The target is UPF0102 protein UW94_C0012G0019, from the Parcubacteria group.

Target sequence: MGRRTSGGMSFFGFKTRLKSQPSNAGKLGEERAKDYLQNKGMKLVARNFGCRWGELDLIMRDDETLVIVEVRVRSSAEYGLAHETVNHKKQLKIIKATKFYIQQENWWGDVRFDVVAVVPTGEDKFSIEHIKDAFSA

Starting nanobody, numbered sequentially along the chain: QVQLQESGGGLVQAGGSLRLSCAASGNTSGIKANGWYRQAPGKEREFVAGILLGFTFYADSVKGRFTISRDNAKNTVYLQMNSLKPEDTAVYYCAALDAKTQKLYWGQGTQVTVSS

The two are predicted to dock like this:
């Protein structure tokens, strides 16, 4: 199990506490992404983790892997590019926020970055694309 | 089942550089996190640097001067120490954490002495 160590000792020795404030959660797209991933067998660990350097939409477990999920809601499927729009600047923010999250949780297992693209296809209907391992730290 | 061997320690003048190596042998397949700690005489062992996948972590006292890296093909972790100061004098220990067994492994330590 790639979790933080119990018993109060951190492998990395950091005592830094990230200021964790819930962002304004409850976006329909994120909820649909969460449900989709849970139906695939992943477990929700946290969502809307924020710090001064960035924000993580969904934090999931896929067996022993911690999965950081960026949720992208597309306004149209016509261009086919929404899942490709996690630009380098956004990737760096996600990576930095992840660094602080794993320090806080003393996580020492595998970490993966996924993208979930949510595309409206009709009234209250969505198409979901899950891109595993979309970028790396 | 994992053995760690440090090397590269020694005597160096202030402002100088050293590169420590930590070679791992045995069943390393579960090793995901590596680190360097140090202990000066009469002090507690303290964290210096850590690496988990592509993430690196540093104690405030060494940021900008020390760099941790890992060569997975050689099962070796490095600590490049630049701009050394007398307060960096300590025995340096490498550590590895096996994610599967949750066992923490330590090397025997290597002495680093920084003269003024």
């Amino acid at each position: 199990m790639g979790r933080r160590t119990s018993g109060g000792m951190s492998f990395f020795g950091f005592k830094t506490r990230l200021k964790s404030q819930p962002s304004n959660a409850g976006k329909l797209g994120e909820e649909r992404a969460k449900d989709y991933l849970q139906n695939k067998g992943m477990k929700l660990v946290a969502r809307n983790f924020g710090c001064r350097w960035g924000e993580l939409d969904l934090i999931m477990r896929d067996d022993e892997t911690l999965v950081i999920v960026e949720v992208r809601v597309r306004s149209s499927a016509e261009y086919g590019l929404a899942h490709e729009t996690v630009n380098h600047k956004k990737q760096l923010k996600i990576i930095k926020a992840t660094k602080f999250y794993i320090q806080q949780e003393n996580w020492w297992g595998d970490v993966r970055f996924d993208v979930v693209a949510v595309v409206p296809t009709g009234e209250d209907k969505f198409s979901i694309e899950h891109i595993k391992d979309a970028f790396s730290a | 089942q994992v053995q760690l061997q440090e090397s590269g320690g020694g005597l160096v003048q202030a402002g100088g550089s050293l590169r420590l190596s930590c070679a791992a042998s045995g069943n390393t397949s579960g090793i995901k996190a590596n680190g360097w700690y140090r202990q000066a005489p009469g002090k507690e062992r303290e964290f210096v640097a850590g690496i988990l996948l592509g993430f690196t972590f540093y104690a405030d006292s060494v940021k900008g001067r020390f760099t941790i890296s890992r060569d997975n093909a050689k099962n070796t972790v490095y600590l490049q120490m630049n701009s050394l100061k007398p307060e960096d004098t300590a025995v340096y220990y490498c550590a590895a954490l096996d994610a599967k067994t949750q066992k923490l492994y330590w090397g025997q330590g290597t002495q680093v002495t920084v003269s003024s």

Every structure and every effect on binding described here is a computational prediction rather than a measurement.

## Round 1: A33P

The mutation A33P, in the binder's CDR1 loop, is predicted to weaken binding relative to the starting design. Proline restricts the backbone and removes its amide hydrogen, which can reshape a loop. Neither version can be placed reliably on the target, however, so no contact explains the result.

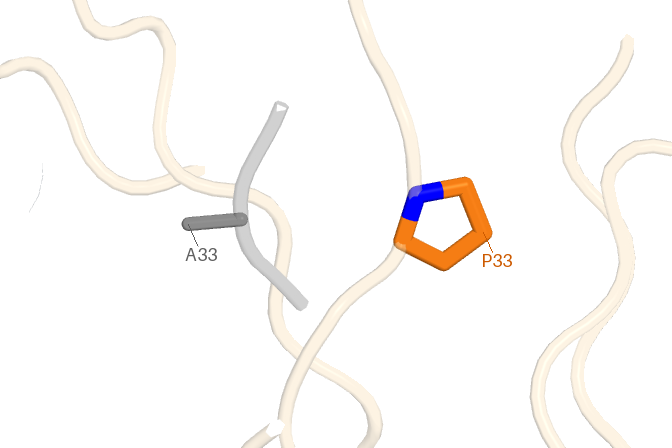
A33P, with the old binder overlaid on the new pose, the old side chain gray and the new one orange; target residues, blue elsewhere, are too distant to appear. Dashes in these pictures mark polar contacts in a single prediction; the description keeps to bonds found in a majority of the models.

## Round 2: F55I

With F55I in CDR2, the modelled interaction gets weaker. Isoleucine keeps the position hydrophobic but replaces a flat ring with a shorter, branched side chain. The binder's placement is uncertain both before and after, which leaves the cause open. F55 stays.

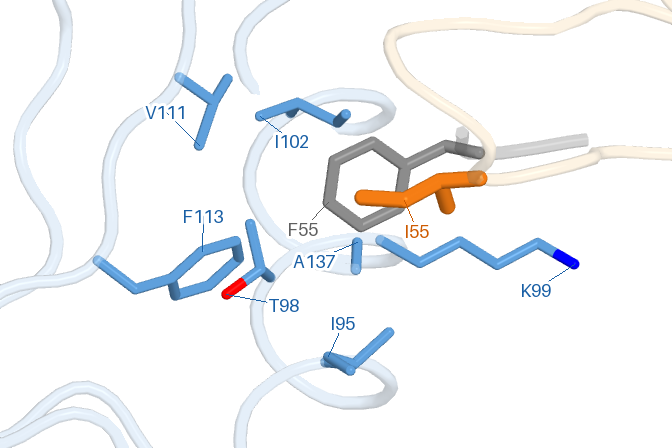
F55I, shown with target residues I95, T98, K99, I102, V111, F113 and A137.

## Round 3: Q102L

Q102L, in CDR3, gives a predicted loss. An amide capable of hydrogen bonding becomes a hydrocarbon of similar size, but without a dependable model of either complex, we cannot name a partner for either side chain.

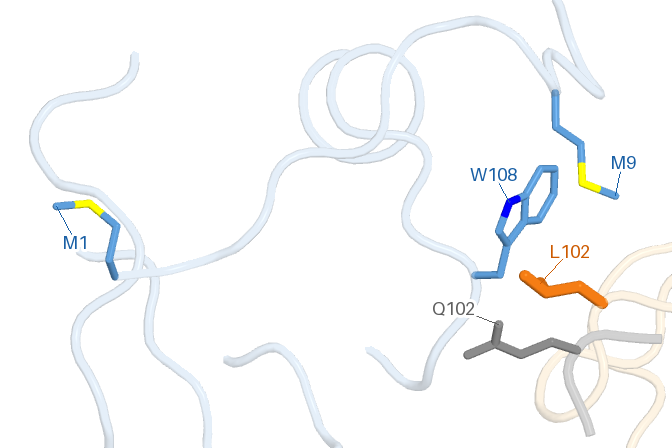
Q102L alongside M1, M9 and W108 of the target.

## Round 4: F57D

The CDR2 mutation F57D is also predicted to weaken binding. A large aromatic group gives way to a small, negatively charged one that is costly to bury. Whether burial matters here is unclear, since neither design settles into a definite position on the target.

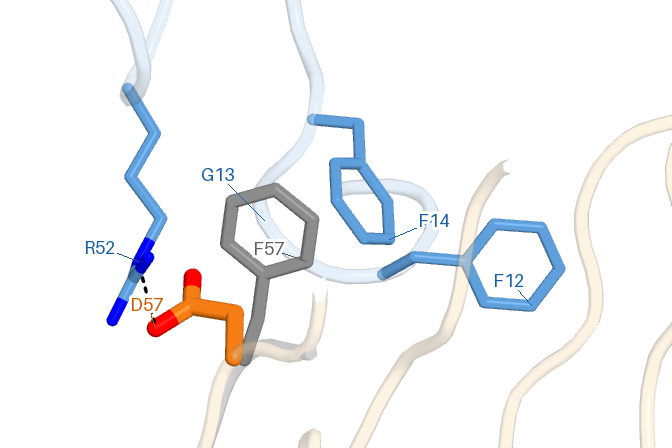
F57D with target residues F12, G13, F14 and R52, the old binder overlaid on the new pose.

## Round 5: K32Y+D98I

K32Y in CDR1 and D98I in CDR3 together produce a predicted loss. Each exchanges a charge for a more hydrophobic side chain. The binding geometry remains unresolved and the two effects cannot be separated. The starting sequence is still the best design so far.

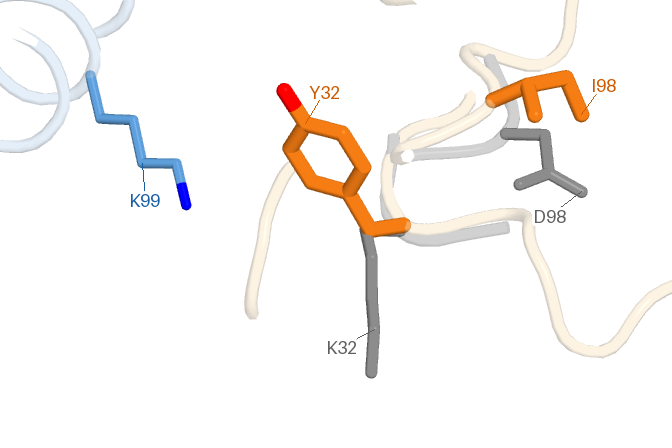
K32Y+D98I with the target's K99, the old binder overlaid on the new pose.

## Round 6: N34M

With N34M in CDR1, the modelled interaction gets stronger. The binder now takes up a defined position, yet M34 itself has no consistent contact with the target. This position usually faces into a nanobody's core, so methionine may support the loop better than polar asparagine does, although the contacts cannot confirm this. N34M is carried forward.

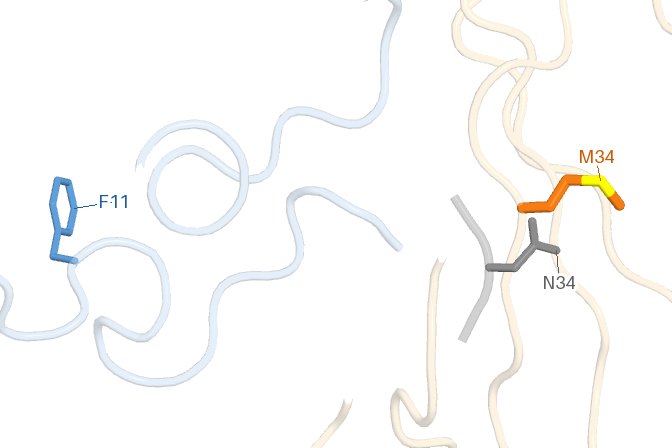
N34M, shown with F11 of the target.

## Round 7: K103T

Adding the CDR3 mutation K103T to the N34M design brings a predicted loss. K103 has no lasting partner on the target, but with the shorter, neutral threonine the whole binder's placement becomes uncertain again. Direct contacts do not account for this, and lysine is retained.

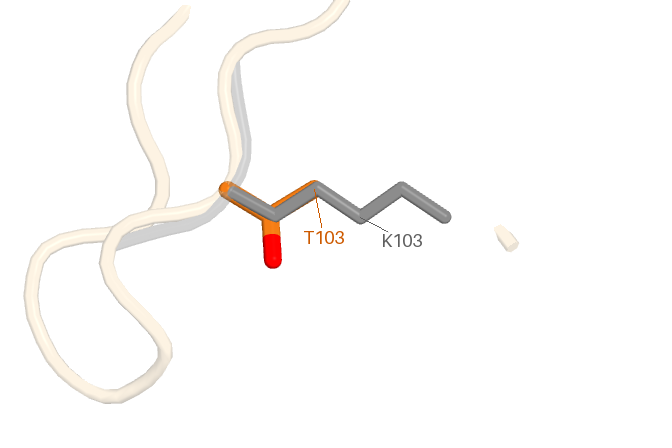
K103T, with the variant overlaid on the earlier design's pose and no target residue near enough to draw.

## Round 8: L97G

L97G, in CDR3, is predicted to strengthen binding. The leucine rests against the target's W108, whereas glycine only grazes W108 and F11. New packing appears elsewhere, between binder L52 and target W107 and between binder A99 and target W108.

Removing the side chain plausibly gives the loops room, or flexibility, to settle around these bulky tryptophans. A residue can touch the target and still stand in the way of a better fit. N34M+L97G becomes the best design so far.

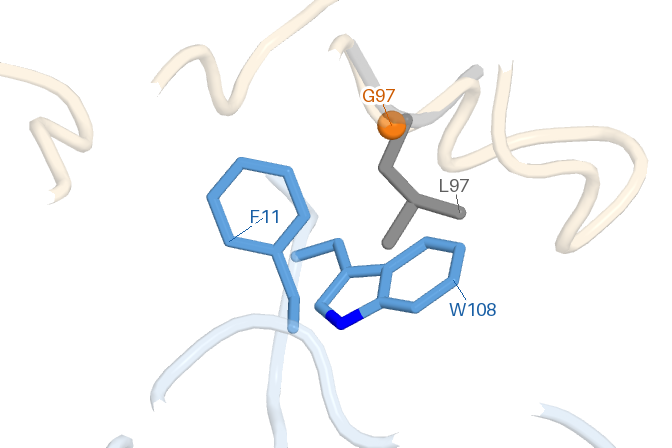
L97G with target residues F11 and W108, the old binder overlaid on the new pose.

## Round 9: A33G+L53F

Combining A33G in CDR1 with L53F in CDR2 causes a large predicted loss. Beforehand, A33 lies against the target's F11 and L53 against its V111, a strand residue. Afterwards, the binder has no reliable position. Glycine may remove a useful methyl group and loosen CDR1, or phenylalanine may crowd the strand. Neither mutation is tested alone, and both are dropped.

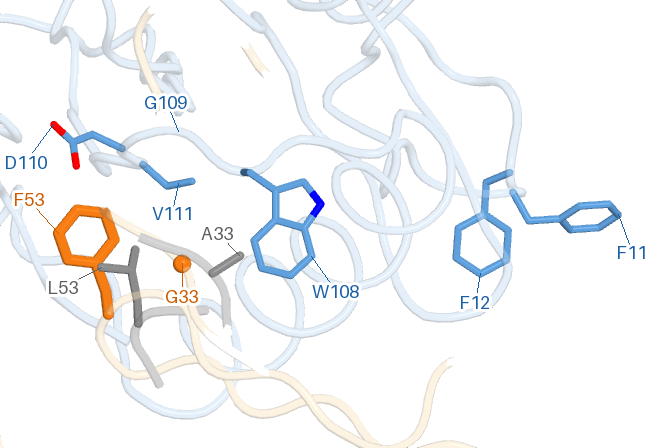
A33G+L53F among target residues F11, F12, W108, G109, D110 and V111.

## Round 10: L53V

L53V yields a large predicted gain. Valine gives up leucine's packing against target V111 and finds no steady partner of its own. Around it, the interface rearranges: binder L52 trades the target's W107 for I102, binder A95 meets target F11, and binder Q102 meets target W108. The binder's F55 loses touch with I95 on the target's helix.

The benefit therefore seems indirect, with a shorter side chain beside the strand perhaps letting the rest of the binder seat better. L53V joins N34M and L97G.

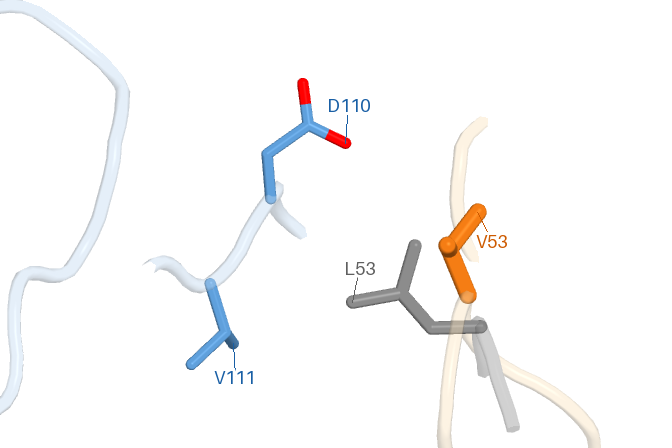
L53V, shown with the target's D110 and V111.

## Round 11: V53S+F55L

The modelled interaction gets stronger with V53S+F55L, both in CDR2. Where valine has no stable contact, S53 touches target V111 and hydrogen bonds to its backbone. A small hydroxyl side chain suits an accessible stretch of strand, since it can reach a backbone polar group while adding little bulk.

At binder position 55, phenylalanine contacts the target's T98, K99, I102, V111, F113 and A137, while leucine keeps only K99, V111 and A137. Meanwhile, binder L52 gains packing against target F12, W107 and V111. The smaller pair may let CDR2 fit more closely, but neither mutation can take the credit alone. The best design so far is now N34M+L53S+F55L+L97G relative to the start.

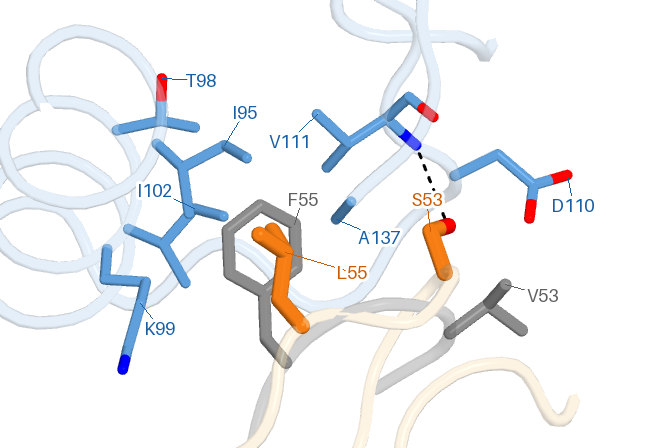
V53S+F55L with target residues I95, T98, K99, I102, D110, V111 and A137.

## Round 12: A99L

A99L, in CDR3, is predicted to weaken binding. Alanine sits against the target's W108, whereas leucine contacts E64 and G109 instead, and binder A95 loses its contact with target F11. The longer side chain apparently does not fit where the methyl group does, and an acid and a glycine offer it less hydrophobic surface than a tryptophan ring. A99 stays.

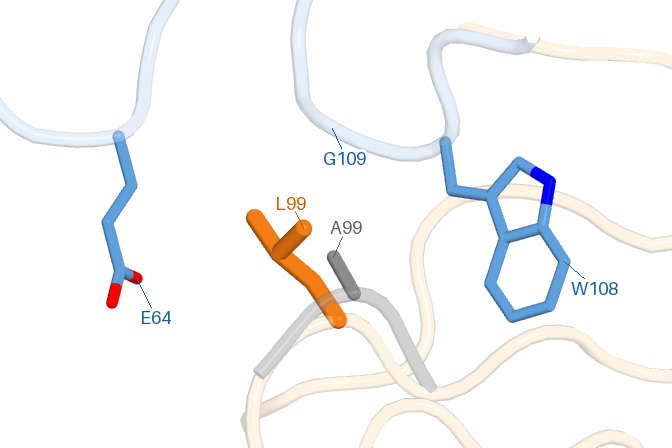
A99L beside E64, W108 and G109 of the target.

## Round 13: A33F

A predicted loss follows from A33F in CDR1. Alanine nestles among the target's F11, F12 and W108, but phenylalanine reaches only W108. The binder's framework suffers too: Y37 loses its hydrogen bonds to the backbone of target S10 and F11, and F47 parts from target F12.

In CDR3, Q102 gains packing against target W107 and a hydrogen bond to the backbone of W108, and binder L104 also meets W108. These additions do not compensate. The added ring probably pushes the target's S10–F12 segment away from the framework.

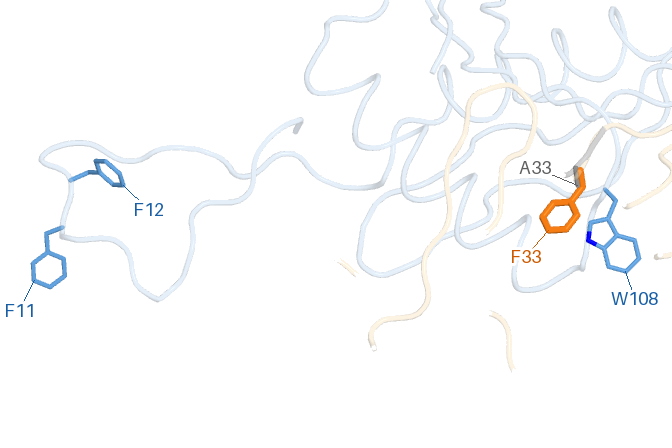
A33F with the target's aromatic residues F11, F12 and W108.

## Round 14: L52Y

With L52Y in CDR2, the modelled interaction gets much weaker. Leucine occupies a hydrophobic patch formed by the target's F12, I102, W107, W108 and V111. With tyrosine, no convincing arrangement of the complex emerges. Its rigid ring is likely too large for the site, and its hydroxyl may lack a partner there. L52 is kept.

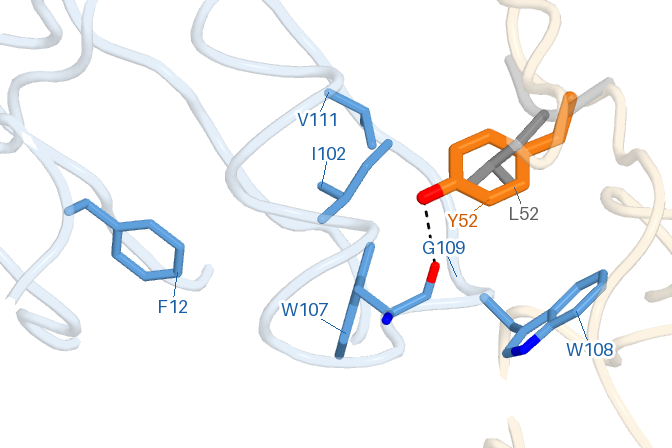
L52Y among target residues F12, I102, W107, W108, G109 and V111.

## Round 15: G35L

G35L, in CDR1, results in a large predicted loss. Glycine just brushes the target's F11, while leucine lies against W108. Binder A33 loses its packing with target F11 and F12, and binder Y37 loses its hydrogen bond to the backbone of target S10.

The binder's Q102 and L104 pick up the same contacts as with A33F, again without making up the difference. A reasonable inference is that glycine leaves space for the target's F11 ring and leucine fills it. The mutation is discarded.

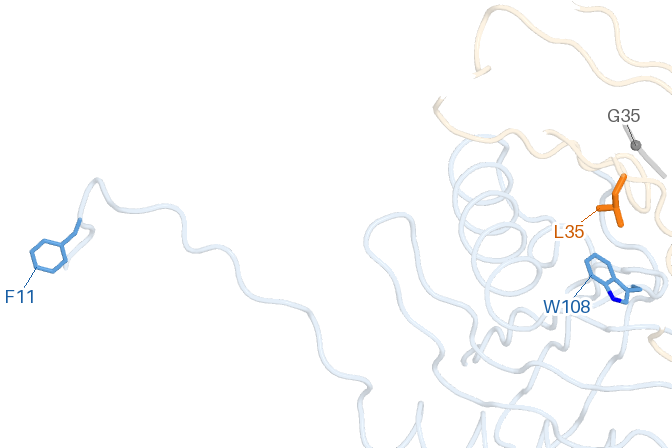
G35L, shown with F11 and W108 of the target.

## Round 16: K32R+A33P

The CDR1 pair K32R+A33P leaves predicted binding essentially unchanged. Like lysine, arginine lies against the target's G109 and D110 and forms a salt bridge with D110. Like alanine, proline touches the target's F11, F12 and W108. Elsewhere, binder L104 gains contact with target W108, and binder L52 loses target V111.

Keeping a positive charge and a compact side chain seems to preserve the local fit. A33P alone gives a predicted loss in round 1, so its effect may depend on the surrounding sequence. The pair is not carried forward.

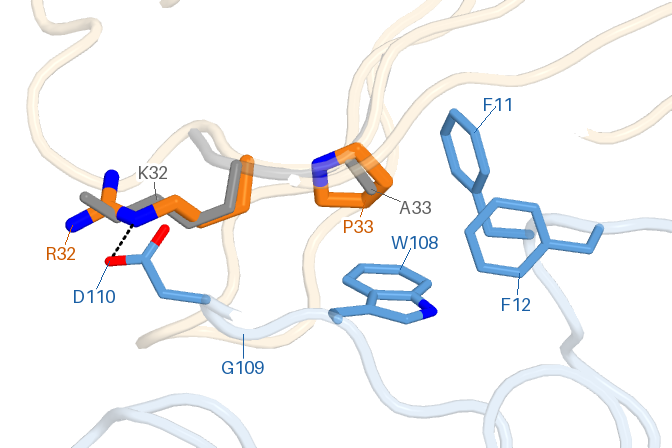
K32R+A33P with target residues F11, F12, W108, G109 and D110.

## Round 17: L55R

L55R, in CDR2, is predicted to weaken binding greatly. Leucine fits against the target's K99, V111 and A137, whereas the arginine variant cannot be placed with any certainty. Arginine would bring a positive charge onto a largely nonpolar surface next to the positive K99, so both desolvation and repulsion may contribute. L55 remains.

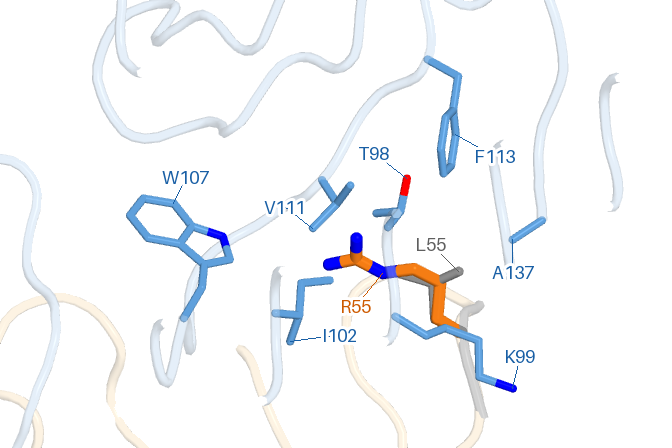
L55R overlaid on the earlier design's pose, with target residues T98, K99, I102, W107, V111, F113 and A137.

## What this target wants from a binder

The best design overall comes from round 11 and carries N34M+L53S+F55L+L97G. Its modelled interaction is much stronger than that of the starting design, and its interface is predicted with confidence.

Final sequence: QVQLQESGGGLVQAGGSLRLSCAASGNTSGIKAMGWYRQAPGKEREFVAGILSGLTFYADSVKGRFTISRDNAKNTVYLQMNSLKPEDTAVYYCAAGDAKTQKLYWGQGTQVTVSS

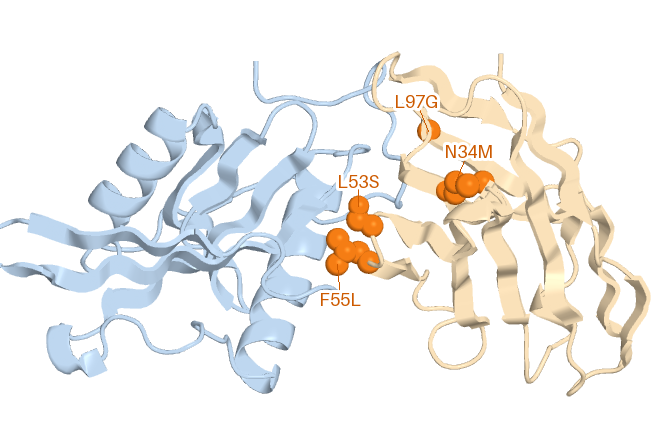
The whole final complex, with the target pale blue, the binder pale orange and the side chains that differ from the start as orange spheres.

The predictions favor a binder that leaves room for the target's aromatic loop residues F11, F12 and W108. That means small residues at binder positions 33, 35, 97 and 99. Around them, binder A95 and L104 meet target F11, with L104 also reaching M9. In the framework, Y37 hydrogen bonds to the target's backbone at S10 and F11, and binder F47 covers target F12 and G13.

In CDR2, the models favor leucine at 52 for the central hydrophobic patch, and a small residue at 53 paired with leucine at 55 beside target V111. Binder F57 spans target F12 and the helix residues K99, I102 and Q103, while the backbone of binder T56 hydrogen bonds to K99. In CDR1, a positive side chain at 32 pairs with target D110, and methionine at 34 appears to help indirectly.

The changes to avoid, according to the predictions, are large side chains at binder positions 33, 35 and 99, tyrosine at 52 and arginine at 55. New contacts around the target's W107 and W108 are not expected to repay losing hold of its S10–F12 segment.